Designing a minibinder against a putative quinol monooxygenase

The surface covered by the binder is a helix and the loop that follows it on a putative quinol monooxygenase from Shimia. The patch mixes acidic, polar and hydrophobic side chains. Every binding outcome here rests on assessing the interface in a predicted structure, so structures and outcomes alike are computed, not measured.

Target sequence: MRETVVVSFSTDERDADHVASALKTLAARARNMPGCVSYAATTVEDDPSEFHIRQKWDNATSWTEYLNSEAHFDFQIAVFGMLSDLTISKQAPLRSSRTLCLALAS

Starting binder, 92 residues: MSEIEKLFKKGNSKEFLEVIFDILFKEINEVKKLAKEKGKKTYEEKLERLKKLLRDLYKEFKSAKKGDRAKIFFKLIELAFLIYKIKQKVEN

The predicted pose of the binder on its target:
Amino acid sequence: MRETVVVSFSTDERDADHVASALKTLAARARNMPGCVSYAATTVEDDPSEFHIRQKWDNATSWTEYLNSEAHFDFQIAVFGMLSDLTISKQAPLRSSRTLCLALAS
Amino acid sequence: MSEIEKLFKKGNSKEFLEVIFDILFKEINEVKKLAKEKGKKTYEEKLERLKKLLRDLYKEFKSAKKGDRAKIFFKLIELAFLIYKIKQKVEN
């Protein structure tokens, strides 16, 4: 089953440009990894110090291999101590069950 | 388990943090030496960058007030984890 993951964090304003640059490098490397469906890093429109990373992976194994990858590791080193309010959310499909559709049709 | 409980209770202690810094500096140097012996230059370079981060954190620690030690402790835990992950890659 595909994994949709959203990672969010904030930085100090002084670190925002550095983190954005490191994140662009990470995103480029992540998109080339096996099982990466999509990988998009953005900031909040009115707050360039708040980051959101929307990721989609073929399965949980591909996402786990990304987390253990050299690309992810290089990012962790590059931004060490600069991130705050880190959250990781896995998103479930809103309307995905055939079982629910069958129950409604009966 | 007693050693783990001592760690959590002493996480804000200046003396305890000094010991953790000493352990991590020694560990970085040992893993760097192993990476060099195995010809793993990219990991040797990554360890040098981690050593710089540890030095910078030590400077922050020496000027830190008592209330700031918890943040330094959590950054030390993050560094220890990164060193450990590289150590596993160097040993393989």

The binder presents its third and fourth helices. On the third, Lys46 pairs with target Glu70 and Asp74, Arg49 and Leu50 lie on target Ile77, and Leu53 meets target Phe80. On the fourth, Glu78 and Leu79 also meet Phe80, while Leu82 and Ile86 rest on target Phe73. Throughout, replacements are in the binder, and the residues they touch belong to the target.

The first trial is L50M+S63K+K89F. Leu50 lies on target Ile77, Ser63 has no steady contact, and Lys89 grazes Asn68. With these replacements, the binder is predicted to bind much more readily. Met50 reaches Phe73 as well as Ile77, Phe89 covers Ser69, Glu70 and Phe73, and Lys63 makes no lasting contact. Burying more of the Phe73 ring is the likely benefit, though no replacement is isolated. This becomes the running best.

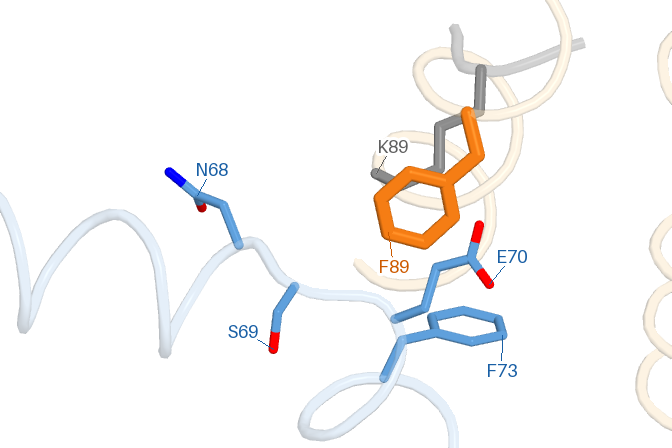
K89F beside target Asn68, Ser69, Glu70 and Phe73, with the old side chain gray, the new one orange and target residues blue. Each close-up shows one of several predicted models, with close polar atoms joined by dashes; some don't hold up in repeat predictions, and the text doesn't count them.

Next comes K46L+E78W+K85Y. Lys46 forms salt bridges with Glu70 and Asp74, Glu78 rests on Phe80, and Lys85 hydrogen bonds to Gln76 and the Leu67 backbone. When these enter the running best, predicted binding is greatly weakened. No reliable placement emerges. Leucine cannot pair with acids, and the aromatic rings may crowd the interface. The set is dropped.

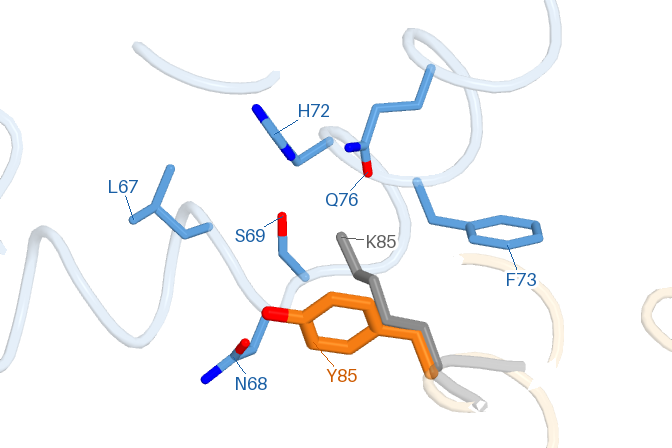
K85Y near target Leu67, His72, Phe73 and Gln76.

K46R+E78K+F89R changes the lysine facing the acids, the glutamate on Phe80 and the ring over Phe73. As a result, computed affinity decreases sharply. Arg46 loses both salt bridges and bonds to the Asn68 backbone, Lys78 stays on Phe80, and Arg89 touches only Asn68. Lost charge pairing and lost aromatic cover could each contribute. The running best stands.

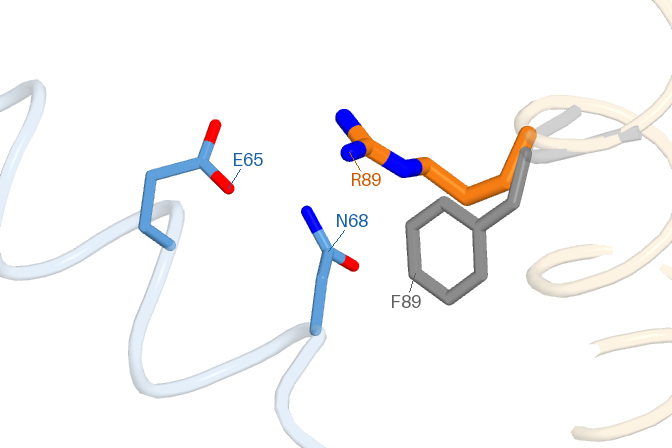
F89R near target Glu65 and Asn68.

In Y43I+L79M, the outgoing Tyr43 hydrogen bonds to Glu70 and Leu79 lies against Phe80. Once they are replaced, the modelled interaction strengthens. Ile43 has no steady contact and Met79 keeps Phe80, while binder Lys46 now lies along Glu70, Phe73 and Ile77. Removing the tyrosine may let that lysine settle, or flexible methionine may fit Phe80 better. Both are carried forward.

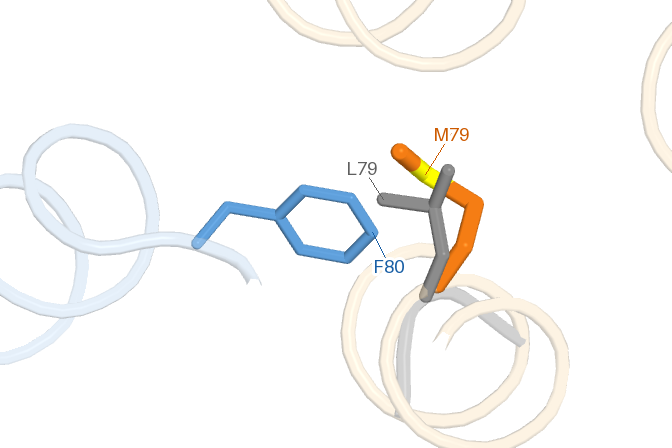
L79M beside target Phe80.

K46R+M50F alters that lysine and Met50, which spans target Phe73 and Ile77. Probably, by the prediction, it leaves the binder holding far less tightly. The model finds no convincing arrangement, perhaps because both newcomers are too bulky for this shared space. Neither is kept.

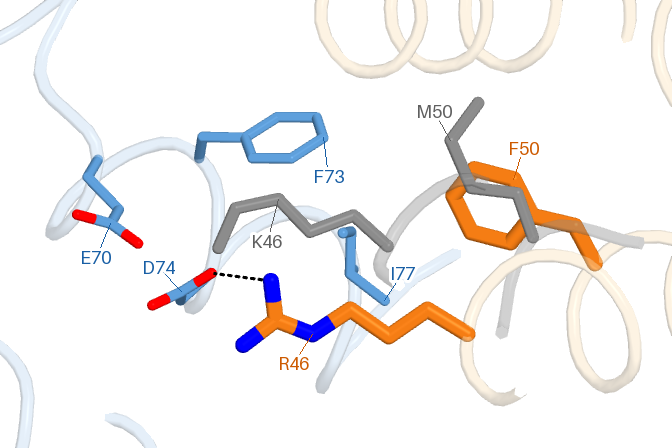
K46R+M50F with target Glu70, Phe73, Asp74 and Ile77.

I77T+L82F replaces the binder's own Ile77, which has no steady target contact, and Leu82, which touches Phe73, Gln76 and Phe80. The binder is now expected to bind much less readily. Thr77 makes no contact, Phe82 keeps Gln76 and Phe80, and binder positions 82, 85 and 89 all lose Phe73. The larger ring may prop the helix away. The pair is discarded.

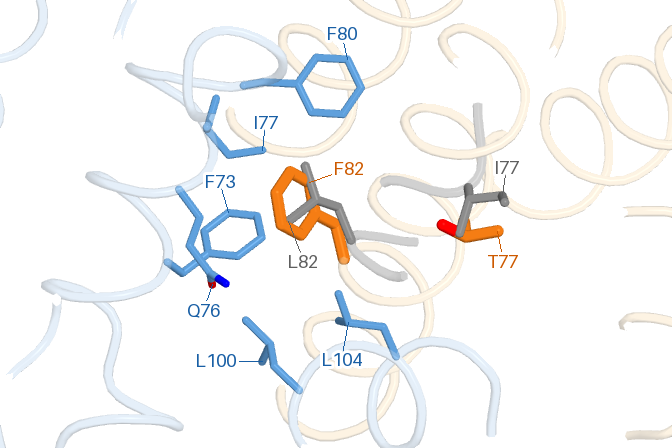
I77T+L82F near target Phe73, Gln76, Ile77 and Phe80.

Now take K75N+K85M+I86A. Lys75 touches Gly81, Lys85 hydrogen bonds to Leu67, His72 and Gln76, and Ile86 rests on Phe73. When these are introduced, predicted binding is essentially unchanged. Asn75 only brushes the loop, Met85 lies on Asn68 and Phe73, and Ala86 still reaches Phe73. The lysine's hydrogen bonds seem dispensable, at least in this combination. The running best stays.

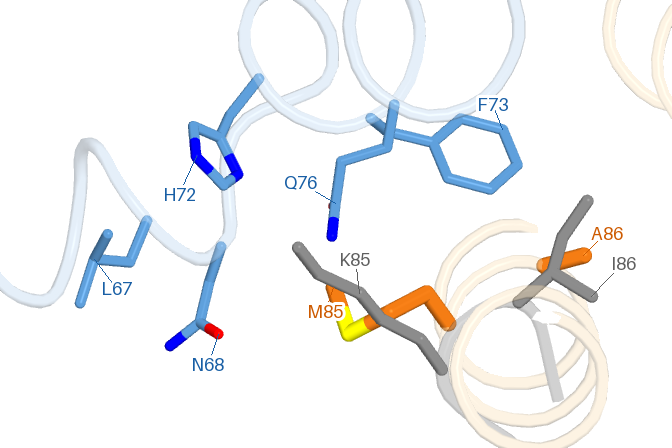
K85M+I86A near target Leu67, Asn68, His72, Phe73 and Gln76.

K75D+E78D changes the lysine on Gly81 and Glu78, which lies on Phe80 and hydrogen bonds to the Gly81 backbone. As a result, predicted affinity decreases. Asp75 touches Phe80, but Asp78 scarcely does and loses the hydrogen bond. Aspartate may simply be too short at 78. The pair is not kept.

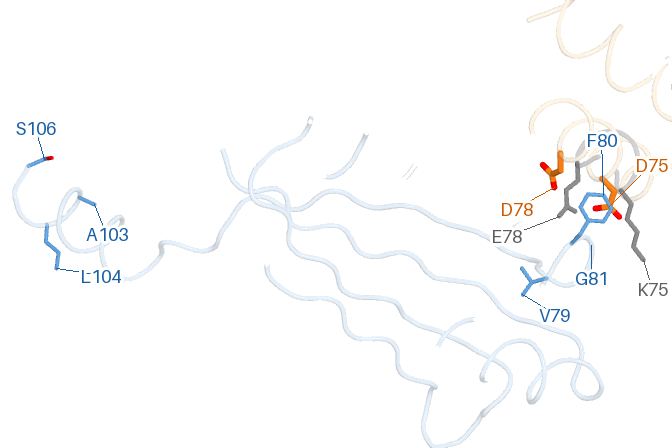
K75D+E78D near target Val79, Phe80 and Gly81.

T42Y+L53M+I77Y involves Thr42, which grazes Glu70, Leu53 on Phe80, and binder Ile77, with no steady contact. Once it is introduced, the computed interaction weakens greatly. Tyr42 still only grazes Glu70, Tyr77 makes no contact, and Met53 adds target Ile77 as binder Lys46 loses it. These small changes do not explain the drop, and the set is rejected.

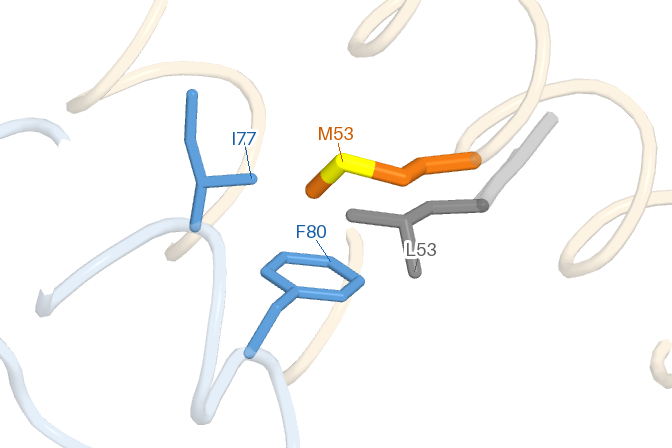
L53M beside target Ile77 and Phe80.

I77V+I86V trims the same noncontacting isoleucine and the one on Phe73. The model suggests it leaves the binder binding about as tightly. Val77 stays clear of the target and Val86 keeps Phe73, so a smaller side chain seems sufficient at 86. The running best is retained.

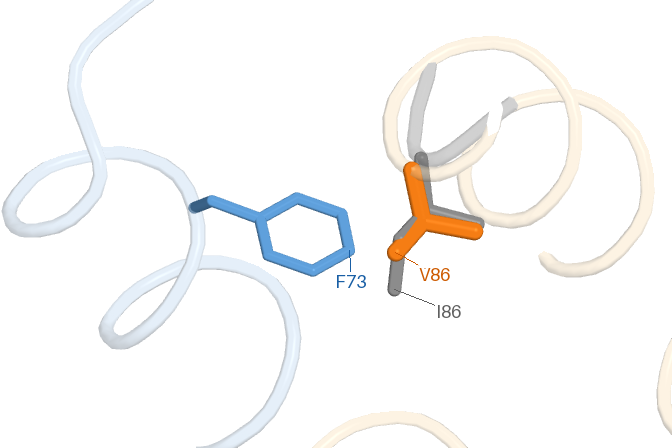
I86V beside target Phe73.

L53E+E78D changes two residues on Phe80, with Glu78 also bonded to Gly81. The binder is now predicted to bind far less readily, and no dependable pose is found. A charge at 53 would be costly to bury against a phenyl ring, and the shorter acid at 78 may compound this. Both are dropped.

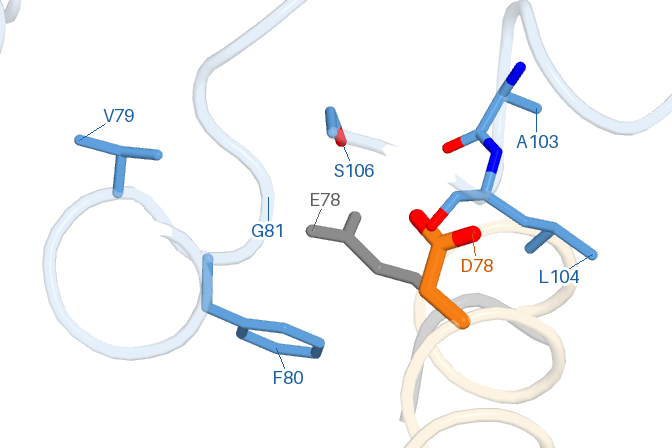
E78D near target Val79, Phe80 and Gly81.

K46R+E78S+K85Y revisits the lysine paired with the acids, the glutamate at the loop and the lysine bonded to Leu67, His72 and Gln76. When it enters the running best, modelled binding is weakened. The binder shifts: Arg46 keeps Glu70 but trades Asp74 for Asn68, Ser78 loses the Gly81 bond, and Tyr85 lies on Leu67, His72 and Gln76. The new contacts apparently fail to repay those lost, including the hold of binder Arg49 and Met50 on target Ile77. Nothing is carried forward.

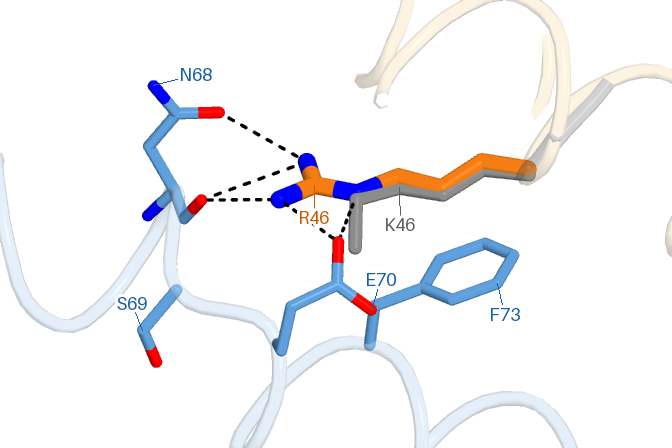
K46R near target Asn68, Ser69, Glu70 and Phe73.

In R49S+I77F+F81A, Arg49 lies on target Ile77, binder Ile77 has no steady contact, and Phe81 grazes Gln76. After these replacements, predicted affinity holds. None of the new residues touches the target steadily, suggesting that the contacts at 49 and 81 are peripheral. The running best stays.

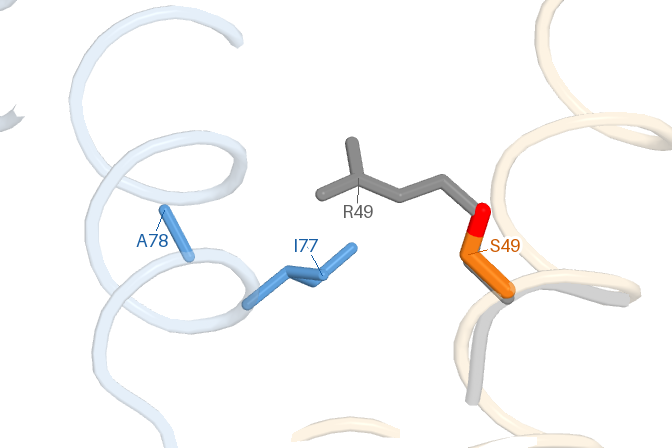
R49S near target Ile77 and Ala78.

R49H+M50I+K85Q replaces Arg49 on target Ile77, Met50 on Phe73 and Ile77, and the hydrogen-bonding Lys85. Once it is introduced, the predicted interaction strengthens. His49 and Ile50 lie on Ile77, and Gln85 keeps Phe73 and the bond to Gln76. Binder Thr42 now bonds to Glu70, and Ile43 reaches Glu70 and Phe73. Shorter side chains may let the third helix sit closer, though the credit cannot be divided. This becomes the running best.

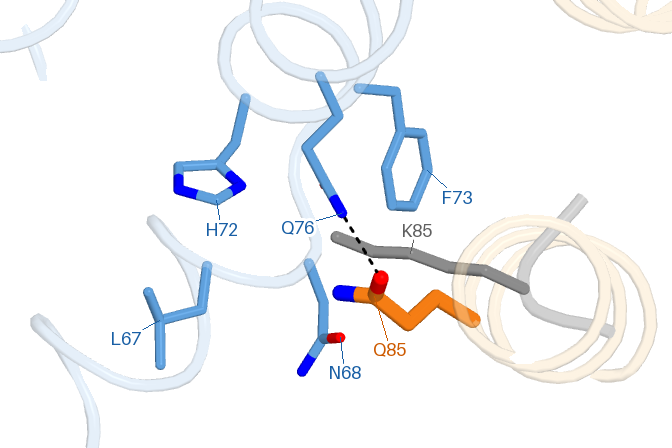
K85Q near target Leu67, His72, Phe73 and Gln76.

E15G+D68E+K87V changes binder residues with no steady target contact. Probably, according to the model, it leaves the binder binding less tightly. The new residues make no contact either, yet the recent gains at Thr42 and Ile43 vanish. The cause is unclear, though glycine can destabilize a helix. The set is dropped.

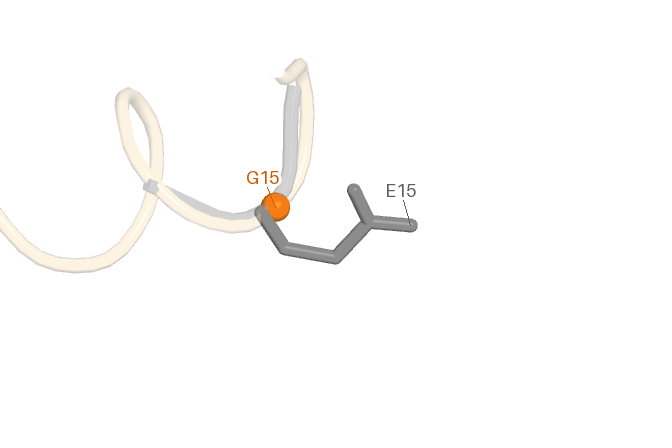
E15G, with no target residue close enough to be drawn.

I43V+L57F+L82M alters Ile43 on Glu70 and Phe73, Leu57 at the edge of Phe80, and Leu82 on Gln76. The binder is now expected to bind much less readily. With no trustworthy pose the cause is uncertain, but a ring at 57 could disturb packing between the binder's helices. None is kept.

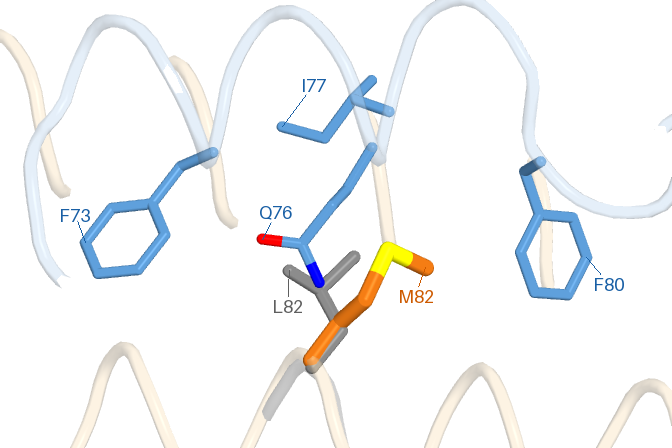
L82M near target Phe73, Gln76, Ile77 and Phe80.

K75L+I86Y replaces the lysine on Gly81 and the isoleucine on Phe73. When it is introduced, predicted binding is greatly weakened, and the binder has no credible placement. Since alanine and valine are tolerated at 86, tyrosine may be too large, although Leu75 could share the blame. The running best stands.

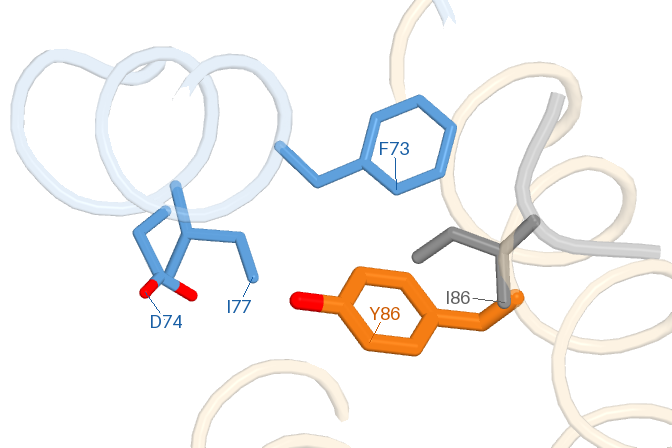
I86Y near target Phe73, Asp74 and Ile77.

L53I+K75Y changes Leu53, on target Ile77 and Phe80, and again the lysine on Gly81. As a result, computed affinity falls steeply, with no reliable pose. Branching near the backbone at 53 or a ring at 75 may spoil the fit around the loop. The pair is discarded.

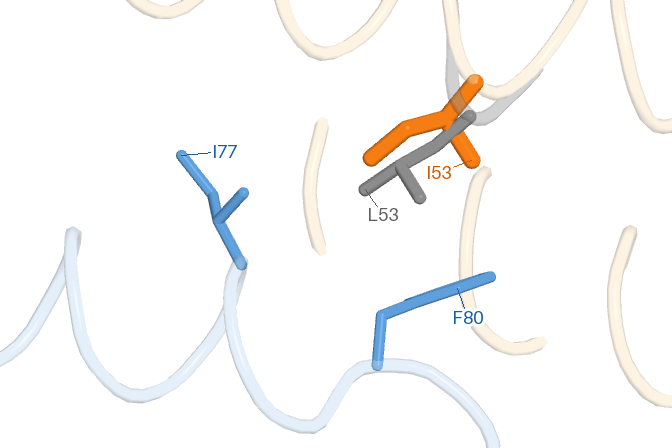
L53I beside target Ile77 and Phe80.

The overall best is the design reached with R49H+M50I+K85Q. It differs from the start by Y43I+R49H+L50I+S63K+L79M+K85Q+K89F and is predicted to bind far better, with a confidently modelled interface.

Final binder: MSEIEKLFKKGNSKEFLEVIFDILFKEINEVKKLAKEKGKKTIEEKLEHIKKLLRDLYKEFKKAKKGDRAKIFFKLIEMAFLIYQIKQFVEN

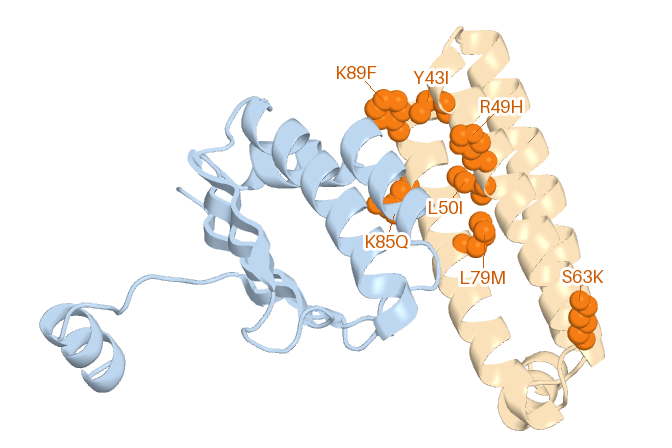
The whole final complex, with the target pale blue, the binder pale orange and side chains that differ from the start as orange spheres.

The predictions favor close hydrophobic cover of target Phe73, Ile77 and Phe80. Binder Ile43, a small or medium aliphatic residue at 86 and Phe89 surround Phe73. Isoleucine or methionine at 50 covers Ile77, while Leu53 and Met79 meet Phe80. Around this core, the predictions favor Lys46 for pairing with target Glu70 and Asp74, Glu78 for reaching the Gly81 backbone, and Leu82 and Gln85 beside Gln76. Positions 49 and 85 allow some variety.

They disfavor aromatic rings at binder positions 50, 82, 85 and 86, and every replacement tried for Lys46, Leu53, Glu78 or Leu82. All these were made in combination, so each warning is an inference. Changes away from the interface also call for care, since they too can lower predicted affinity.